Engineer: Which surface of the target does the binder cover?

Analyst: A mostly helical face of a DUF4145 domain-containing protein from Chromobacterium. Alanines and leucines form a nonpolar patch, bordered by charged side chains and polar loops. The structures and binding outcomes here are all computational estimates, and none has been measured.

Engineer: The target sequence is: MLFPRISSVPMPSEDLPGNCKADYMEAREIALQSPRAAAALLRLLVEKLAQQFGEPENTIDKNIGLMVQKGLPAALQKAFDSVRVIGNAAVHPGIMDIDDNPDVVTSLFKLVNIIVEKMITEPKEIDAVFELLPDSRKAGIAARDKPKT

The starting design, a 75-residue minibinder, is: STLAERLRAAFRELMREQGIGDAEAERILDENVERVVREMAQHSPRIQFLVLSNDIGLDDVTEAAYERYQAAVAQ

This is the structural model for those sequences.
């Protein structure tokens, strides 16, 4: 069901890195008035996210490539690529006019939060539970996961 | 210089770094800079920079590129 217009753009995940929060909030503030401007901010934001998992001086495309090499799930690759491509293409090609389709911008915010959930929040929560294990059990698991020689 | 002039100068350099020839770059800038500045006039120079980059299809919009440009423009 549709949310009220004021709340249709989600708040950022609590785990959104601090250097991305200001851009997220500015994008959210202007999203209904200037979807093109909001999309541009979100593209920069996902570039900064990708730098945390890749190299800080790389382009977003190169950092997505590095993350794929490290096993990035296909669904997350689609999320990064969707924000990257829609931010570039939606203002020029004519078929998808982001200014005429505010639901597209709302979807980009949701994709940013999905990326944070999958790449930061879920691993952090899993690691926190794993750290509750006794040291001997963690050592046993590490020994199991080594190549058998 | 005006914001449009500063954006044009910055993007000329960015497009040259990406291997876009001078004549093609000027054509792209002629088609886009004044429109983006006009359409995004209520927004900060940072937002106008980012929208222009998206509109002309640059693959490499980085925070570092904007920060380098912003330092030059602020003077």
């Amino acid at each position: 069901m549709l949310f009220p217009r004021i709340s249709s753009v989600p708040m950022p995940s609590e785990d959104l890195p601090g250097n991305c929060k200001a851009d997220y909030m500015e994008a959210r503030e202007i999203a209904l008035q200037s979807p093109r401007a909001a999309a541009a901010l979100l593209r920069l934001l996902v570039e900064k996210l990708a730098q945390q998992f890749g190299e800080p001086e790389n382009t977003i495309d190169k950092n997505i490539g590095l993350m794929v090499q490290k096993g990035l799930p296909a669904a997350l690759q689609k999320a990064f690529d969707s924000v990257r491509v829609i931010g570039n293409a939606a203002v020029h090609p004519g078929i998808m006019d982001i200014d005429d389709n505010p639901d597209v911008v709302t979807s980009l915010f949701k994709l940013v939060n999905i990326i944070v959930e999958k790449m930061i929040t879920e691993p952090k929560e899993i690691d926190a539970v794993f750290e509750l294990l006794p040291d001997s059990r963690k050592a046993g698991i590490a020994a199991r996961d080594k190549p058998k020689t | 210089s005006t914001l449009a002039e500063r954006l044009r100068a910055a993007f000329r350099e960015l497009m040259r770094e990406q291997g876009i020839g001078d004549a093609e770059a000027e054509r792209i800038l002629d088609e886009n800079v004044e429109r983006v500045v006009r359409e995004m006039a209520q927004h900060s120079p940072r937002i106008q920079f980012l929208v222009l980059s998206n509109d002309i299809g640059l693959d490499d919009v980085t925070e570092a590129a904007y920060e380098r440009y912003q330092a030059a423009v602020a003077q």

That is our first baseline. Binder Val51, in helix 3, packs against the target's Arg36 and Ala37. Verdict on V51T?

Analyst: Detrimental, by prediction. Threonine keeps the Arg36 contact but loses Ala37, and binder Glu63 comes away from target Leu44. The shape is similar, but a hydroxyl replaces a methyl, which probably suits this nonpolar spot less well.

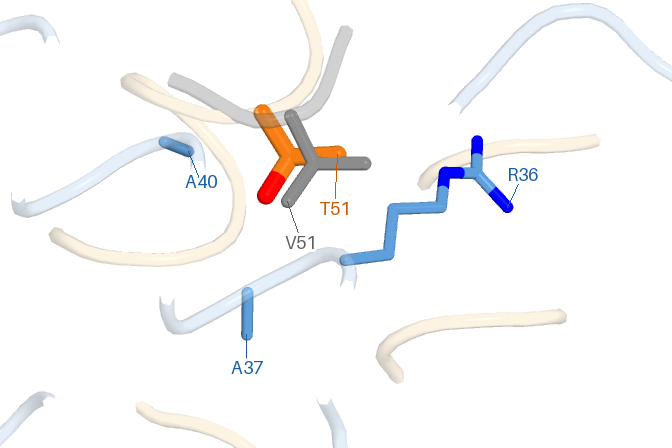
V51T beside target Arg36, Ala37 and Ala40, with the old side chain gray, the new one orange and target residues blue. Throughout, dashed lines are the polar contacts of just the one model drawn; some don't hold up in repeat predictions, and the text doesn't count them.

Engineer: Binder Asn54, also in helix 3, rests on target Ala40 and hydrogen-bonds to Arg43 and the Gly87 backbone. Assume N54S were introduced. Is binding predicted to drop?

Analyst: Yes, it's predicted to drop. Serine only grazes target Ala89, and is probably too short to reach the amide's partners. Elsewhere, binder Ile47 picks up target Ile30, while binder His43 loses both Ile30 and Ser34.

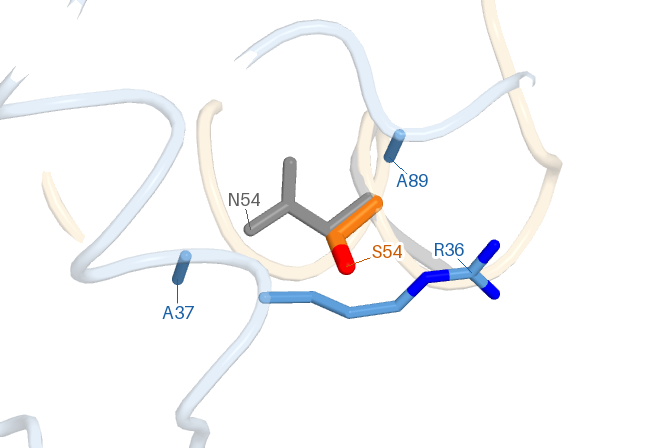
N54S with target Arg36, Ala37 and Ala89, the old binder laid onto the new pose.

Engineer: Binder Arg46 forms a salt bridge with target Asp23, though it sits near the like-charged Lys48. Binder Thr62, in helix 4, packs against target Glu47. Is the variant with R46F and T62N worse at binding than the baseline?

Analyst: Yes, far worse in the prediction, with no reliable placement on the target. Phenylalanine cannot form the salt bridge, and asparagine lacks threonine's branched shape. Either could be responsible.

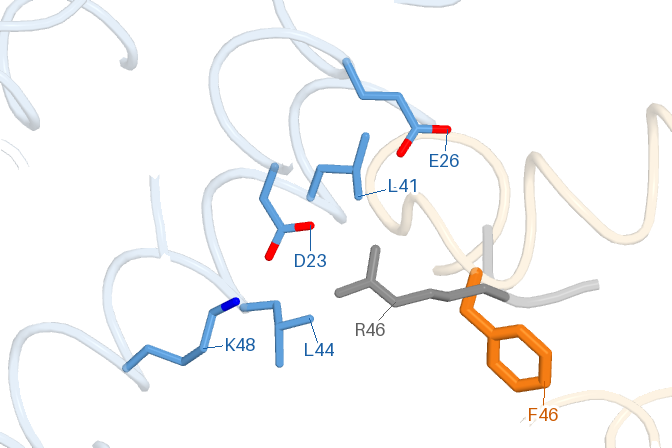
R46F laid onto the earlier design's pose, with target Asp23, Glu26, Leu41, Leu44 and Lys48.

Engineer: Binder Met40, in helix 2, just brushes target Arg36 and Ala37. What's the effect of M40L?

Analyst: Negative, as modelled. Leucine makes no lasting target contact, and the binder shifts. Binder Ser44 and Ile47 gain target Glu26, and binder Leu50 gains Ala40, but binder His43 loses Ser34 and Ile47 loses Ala37. Leucine's shape may fit poorly here and nudge its neighbors.

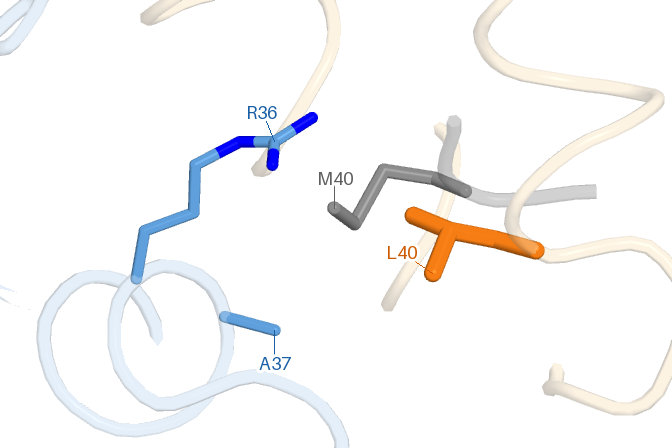
M40L with target Arg36 and Ala37.

Engineer: Back to binder Thr62, which leans on target Glu47. Verdict on T62L alone?

Analyst: Strongly detrimental, the prediction says, and no dependable pose emerges. So changing this position is enough to upset the modelled complex. Leucine is bulkier and has no hydroxyl to offer the nearby carboxylate, and either difference could matter.

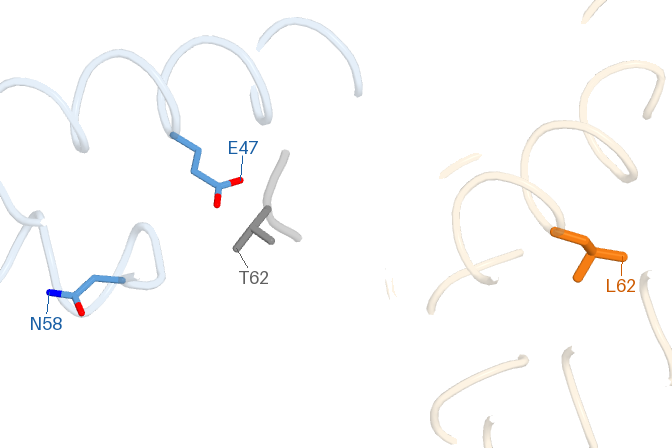
T62L laid onto the earlier design's pose, with target Glu47 and Asn58.

Engineer: Binder Ala64, in helix 4, has no consistent contact with the target. With A64K, is binding predicted to drop?

Analyst: No, it's predicted to rise, and A64K joins the baseline. Lysine forms a salt bridge with Glu57 in a target loop, and binder Met40 now packs against target Arg36. The long, positive side chain likely helps by reaching an acid that alanine cannot.

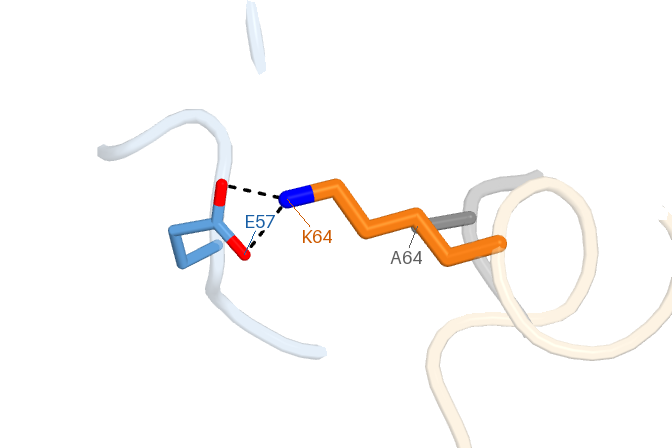
A64K with target Glu57.

Engineer: Two binder loop residues make only faint contact, Ser44 with target Glu26, and Asp60 with target Glu47 and Thr59. Is the variant with S44V and D60N worse than the baseline?

Analyst: Yes, its computed binding is much worse. Binder Asn60 packs against target Thr59, but Val44 has no stable partner, and binder His43 loses target Ile30. Valine might distort the loop holding that histidine, although such modest contact changes don't explain the size of the drop or say which substitution causes it.

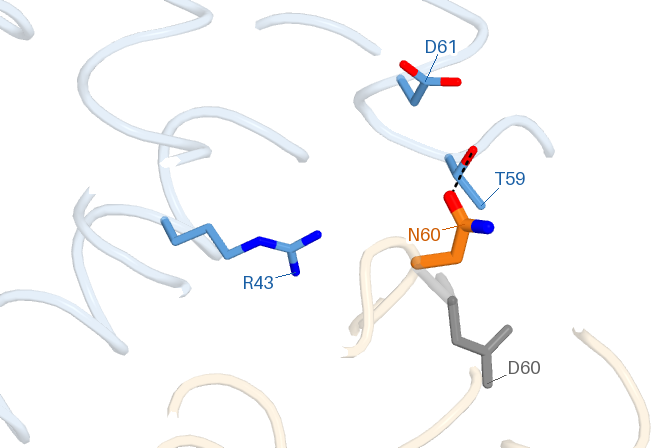
D60N with target Arg43, Thr59 and Asp61.

Engineer: In this baseline, binder Arg46 bridges to both Asp23 and Glu26 of the target, still near Lys48. Binder Val61, in a loop, skims target Glu47. What's the effect of R46Y with V61L?

Analyst: Sharply negative in the model, which finds no trustworthy arrangement for the complex. Both aromatic replacements remove a positive charge facing acidic residues, a plausible cause. But each comes with another substitution, and the larger leucine could be to blame here.

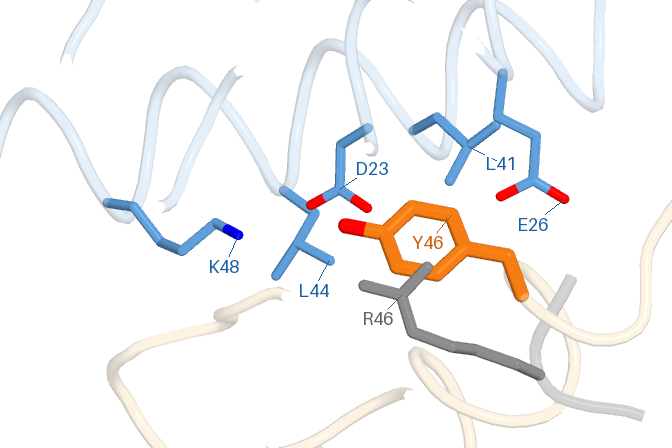
R46Y laid onto the earlier design's pose, with target Asp23, Glu26, Leu41, Leu44 and Lys48.

Engineer: Binder Asp60 again, lightly touching target Glu47 and Thr59. Verdict on D60I?

Analyst: Predicted to be beneficial, so it is carried forward alongside A64K. Isoleucine touches the same residues just as lightly. Binder Asp59 gains a hydrogen bond to target Thr59 but loses its salt bridge to Arg43, and binder Met40 stops packing against Arg36. Removing a negative charge near target Glu47 may be what helps. D60N removes it too, so on that reading its loss would come from S44V or from asparagine itself.

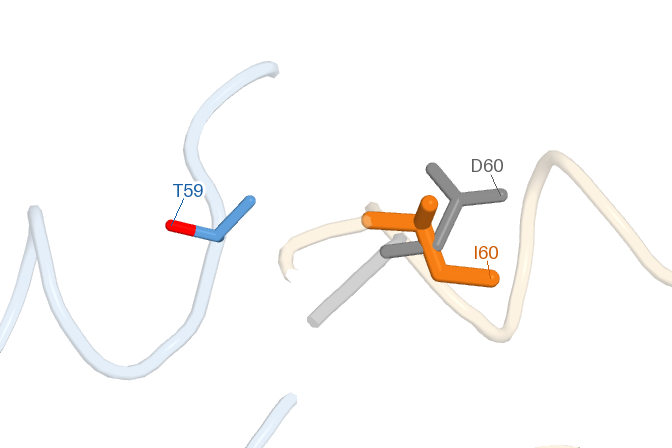
D60I with target Thr59.

Engineer: Binder Thr62 now packs against target Leu44 and hydrogen-bonds to Glu47 through both backbone and side chain. Assume T62I were introduced. Is binding predicted to drop?

Analyst: Yes, predicted to drop steeply, with no credible docked structure. Isoleucine keeps threonine's branching, so that alone is insufficient. Leucine, isoleucine and the earlier paired asparagine are all larger than threonine and lack its hydroxyl, suggesting a snug site that favors a small hydrogen-bond donor.

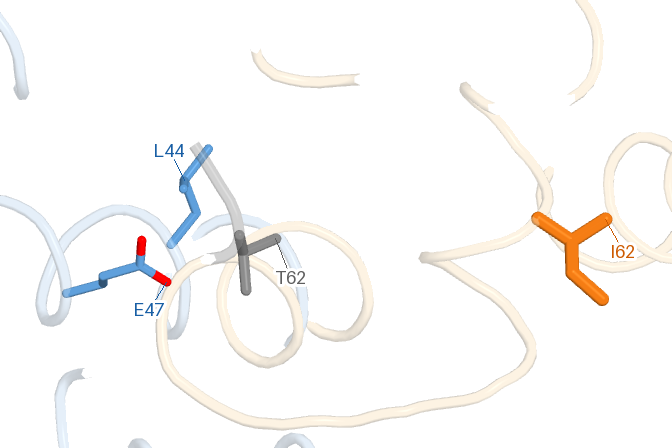
T62I laid onto the earlier design's pose, with target Leu44 and Glu47.

Engineer: Binder Met40 is back to grazing target Arg36 and Ala37, while binder Tyr66, in helix 4, has no regular target contact. Is the variant with M40N and Y66W worse than the baseline?

Analyst: No, it's predicted to be better, and both substitutions stay. Asn40 only brushes target Ala37, Trp66 still has no steady partner there, and binder Ile47 gains packing against target Glu26. The contacts don't really explain the gain, and neither substitution can be credited alone.

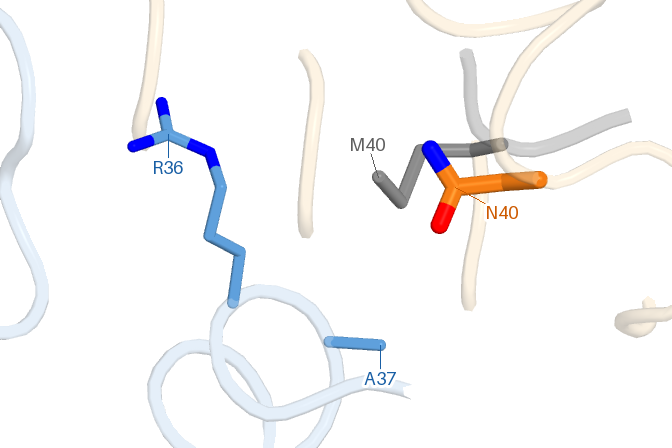
M40N with target Arg36 and Ala37.

Engineer: Binder Gln42, in a loop, sits loosely against target Gln33 and Ser34. Binder Glu63, in helix 4, packs and forms a salt bridge with target Lys48, and makes a backbone hydrogen bond to Glu47. What's the effect of Q42R with E63T?

Analyst: Neutral, as computed, so the baseline stands. Arg42 hydrogen-bonds to target Ser34. Thr63 keeps the backbone bond and the packing, and trades the salt bridge for hydrogen bonds to target Glu47 and Gln51. The gains and the loss may simply cancel.

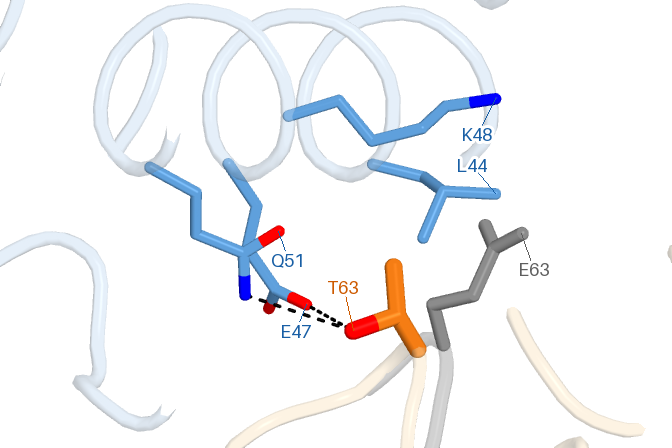
E63T with target Leu44, Glu47, Lys48 and Gln51.

Engineer: Binder Ile47, in helix 3, packs against target Glu26 and Leu41, and binder Ile60 has slight contact with target Glu47 and Thr59. Verdict on I47S with I60F?

Analyst: Very detrimental to predicted binding. Ser47 hydrogen-bonds to target Glu26 but gives up Leu41, and binder Arg46 loses its salt bridge to Glu26. Phe60 keeps the same faint contacts. That points toward lost nonpolar packing at binder position 47, though phenylalanine isn't cleared.

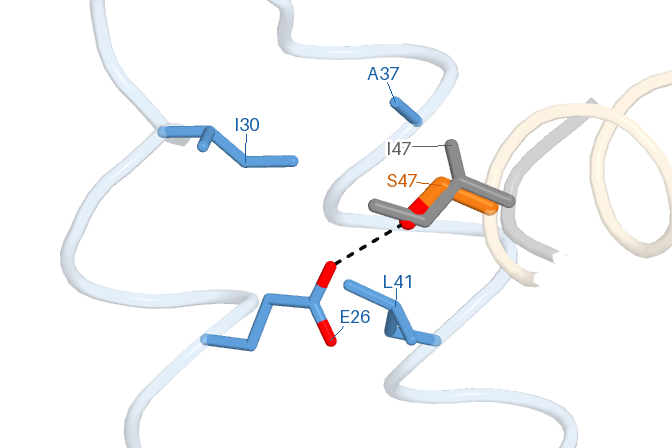
I47S with target Glu26, Ile30, Ala37 and Leu41.

Engineer: Suppose binder Ile60, at the fringe of target Glu47 and Thr59, changes alone. Is I60A predicted to reduce binding?

Analyst: No, it's predicted to stay about level, and isoleucine remains. Alanine grazes the same pair. Binder Asp59 loses its packing on target Thr59, but also moves away from the like-charged target Asp61. Isoleucine's bulk seems dispensable, which fits the idea that removing aspartate is what counts.

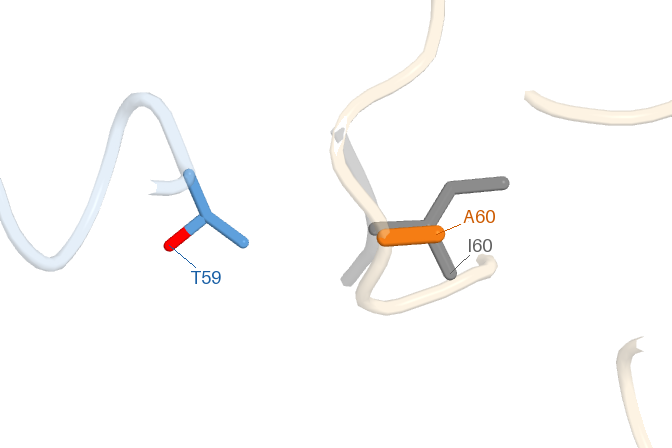
I60A with target Thr59.

Engineer: Take binder Ile47 by itself, against target Glu26 and Leu41. Is the I47V variant worse than the baseline?

Analyst: No, they're comparable in the model, and the baseline is unchanged. Valine lets go of target Glu26 but still packs against Leu41. Serine loses that leucine, so this hydrophobic contact is probably the more important one.

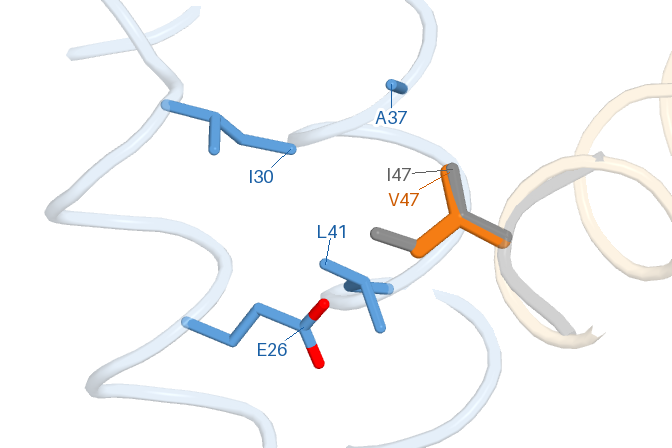
I47V with target Glu26, Ile30, Ala37 and Leu41.

Engineer: And what's the effect of I60V, where binder Ile60 only skims target Glu47 and Thr59?

Analyst: Neutral by prediction, so isoleucine stays. Valine makes the same light contacts. Alanine, valine and isoleucine appear interchangeable here, as might be expected of a side chain that does little packing.

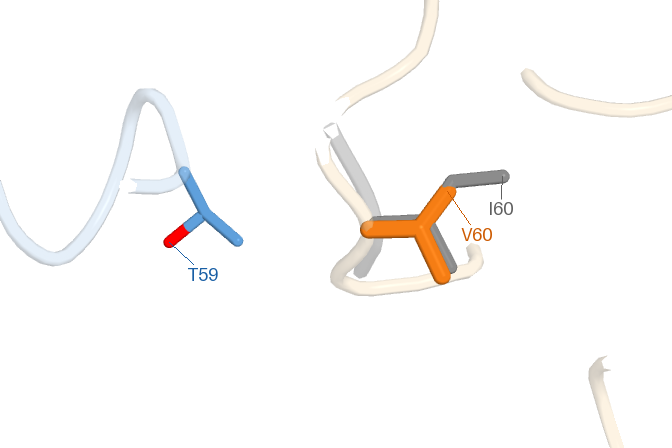
I60V with target Thr59.

Engineer: Which design comes out best overall?

Analyst: The one carrying M40N, D60I, A64K and Y66W. It is predicted to bind far better than the start, with a confidently modelled interface. Its sequence is: STLAERLRAAFRELMREQGIGDAEAERILDENVERVVRENAQHSPRIQFLVLSNDIGLDIVTEKAWERYQAAVAQ

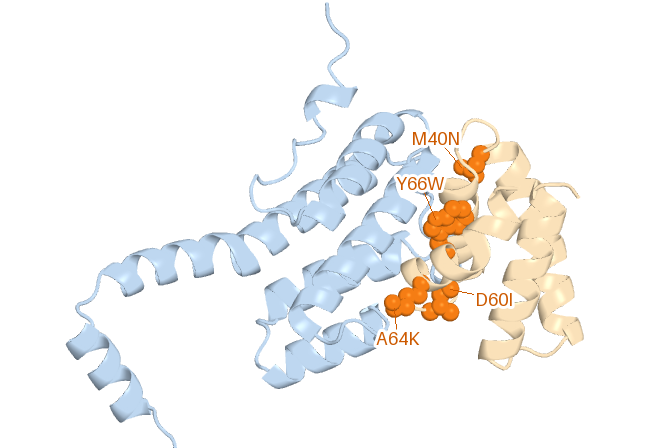
The final complex, with the target pale blue, the binder pale orange and the side chains that differ from the start as orange spheres.

Engineer: So what does this target want from a binder?

Analyst: The predictions favor a nonpolar center on binder helix 3, with isoleucine or valine at 47 against target Leu41, and Val51 against Ala37. Binder Leu50 also covers target Leu41 and Leu44, though it is never varied.

Around that, they favor specific polar partners. Binder Thr62, the clearest sensitive position, hydrogen-bonds to target Glu47, binder Asn54 reaches the Gly87 backbone, and binder Lys64 pairs with Glu57. Binder Arg46 pairs with target Asp23 and Glu26, and looks worth keeping, though it is never changed alone. Binder His43 sits on target Ile30 and Ser34, and several variants with weaker predicted binding disturb it. Position 60 of the binder suits a small or medium aliphatic residue, and Asn40 and Trp66 are supported only as a pair.

On the binder, the predictions argue against larger residues at 62, a shortened side chain at 54, aspartate at 60, leucine at 40, and hydroxyls in the nonpolar center, at 51 and probably at 47.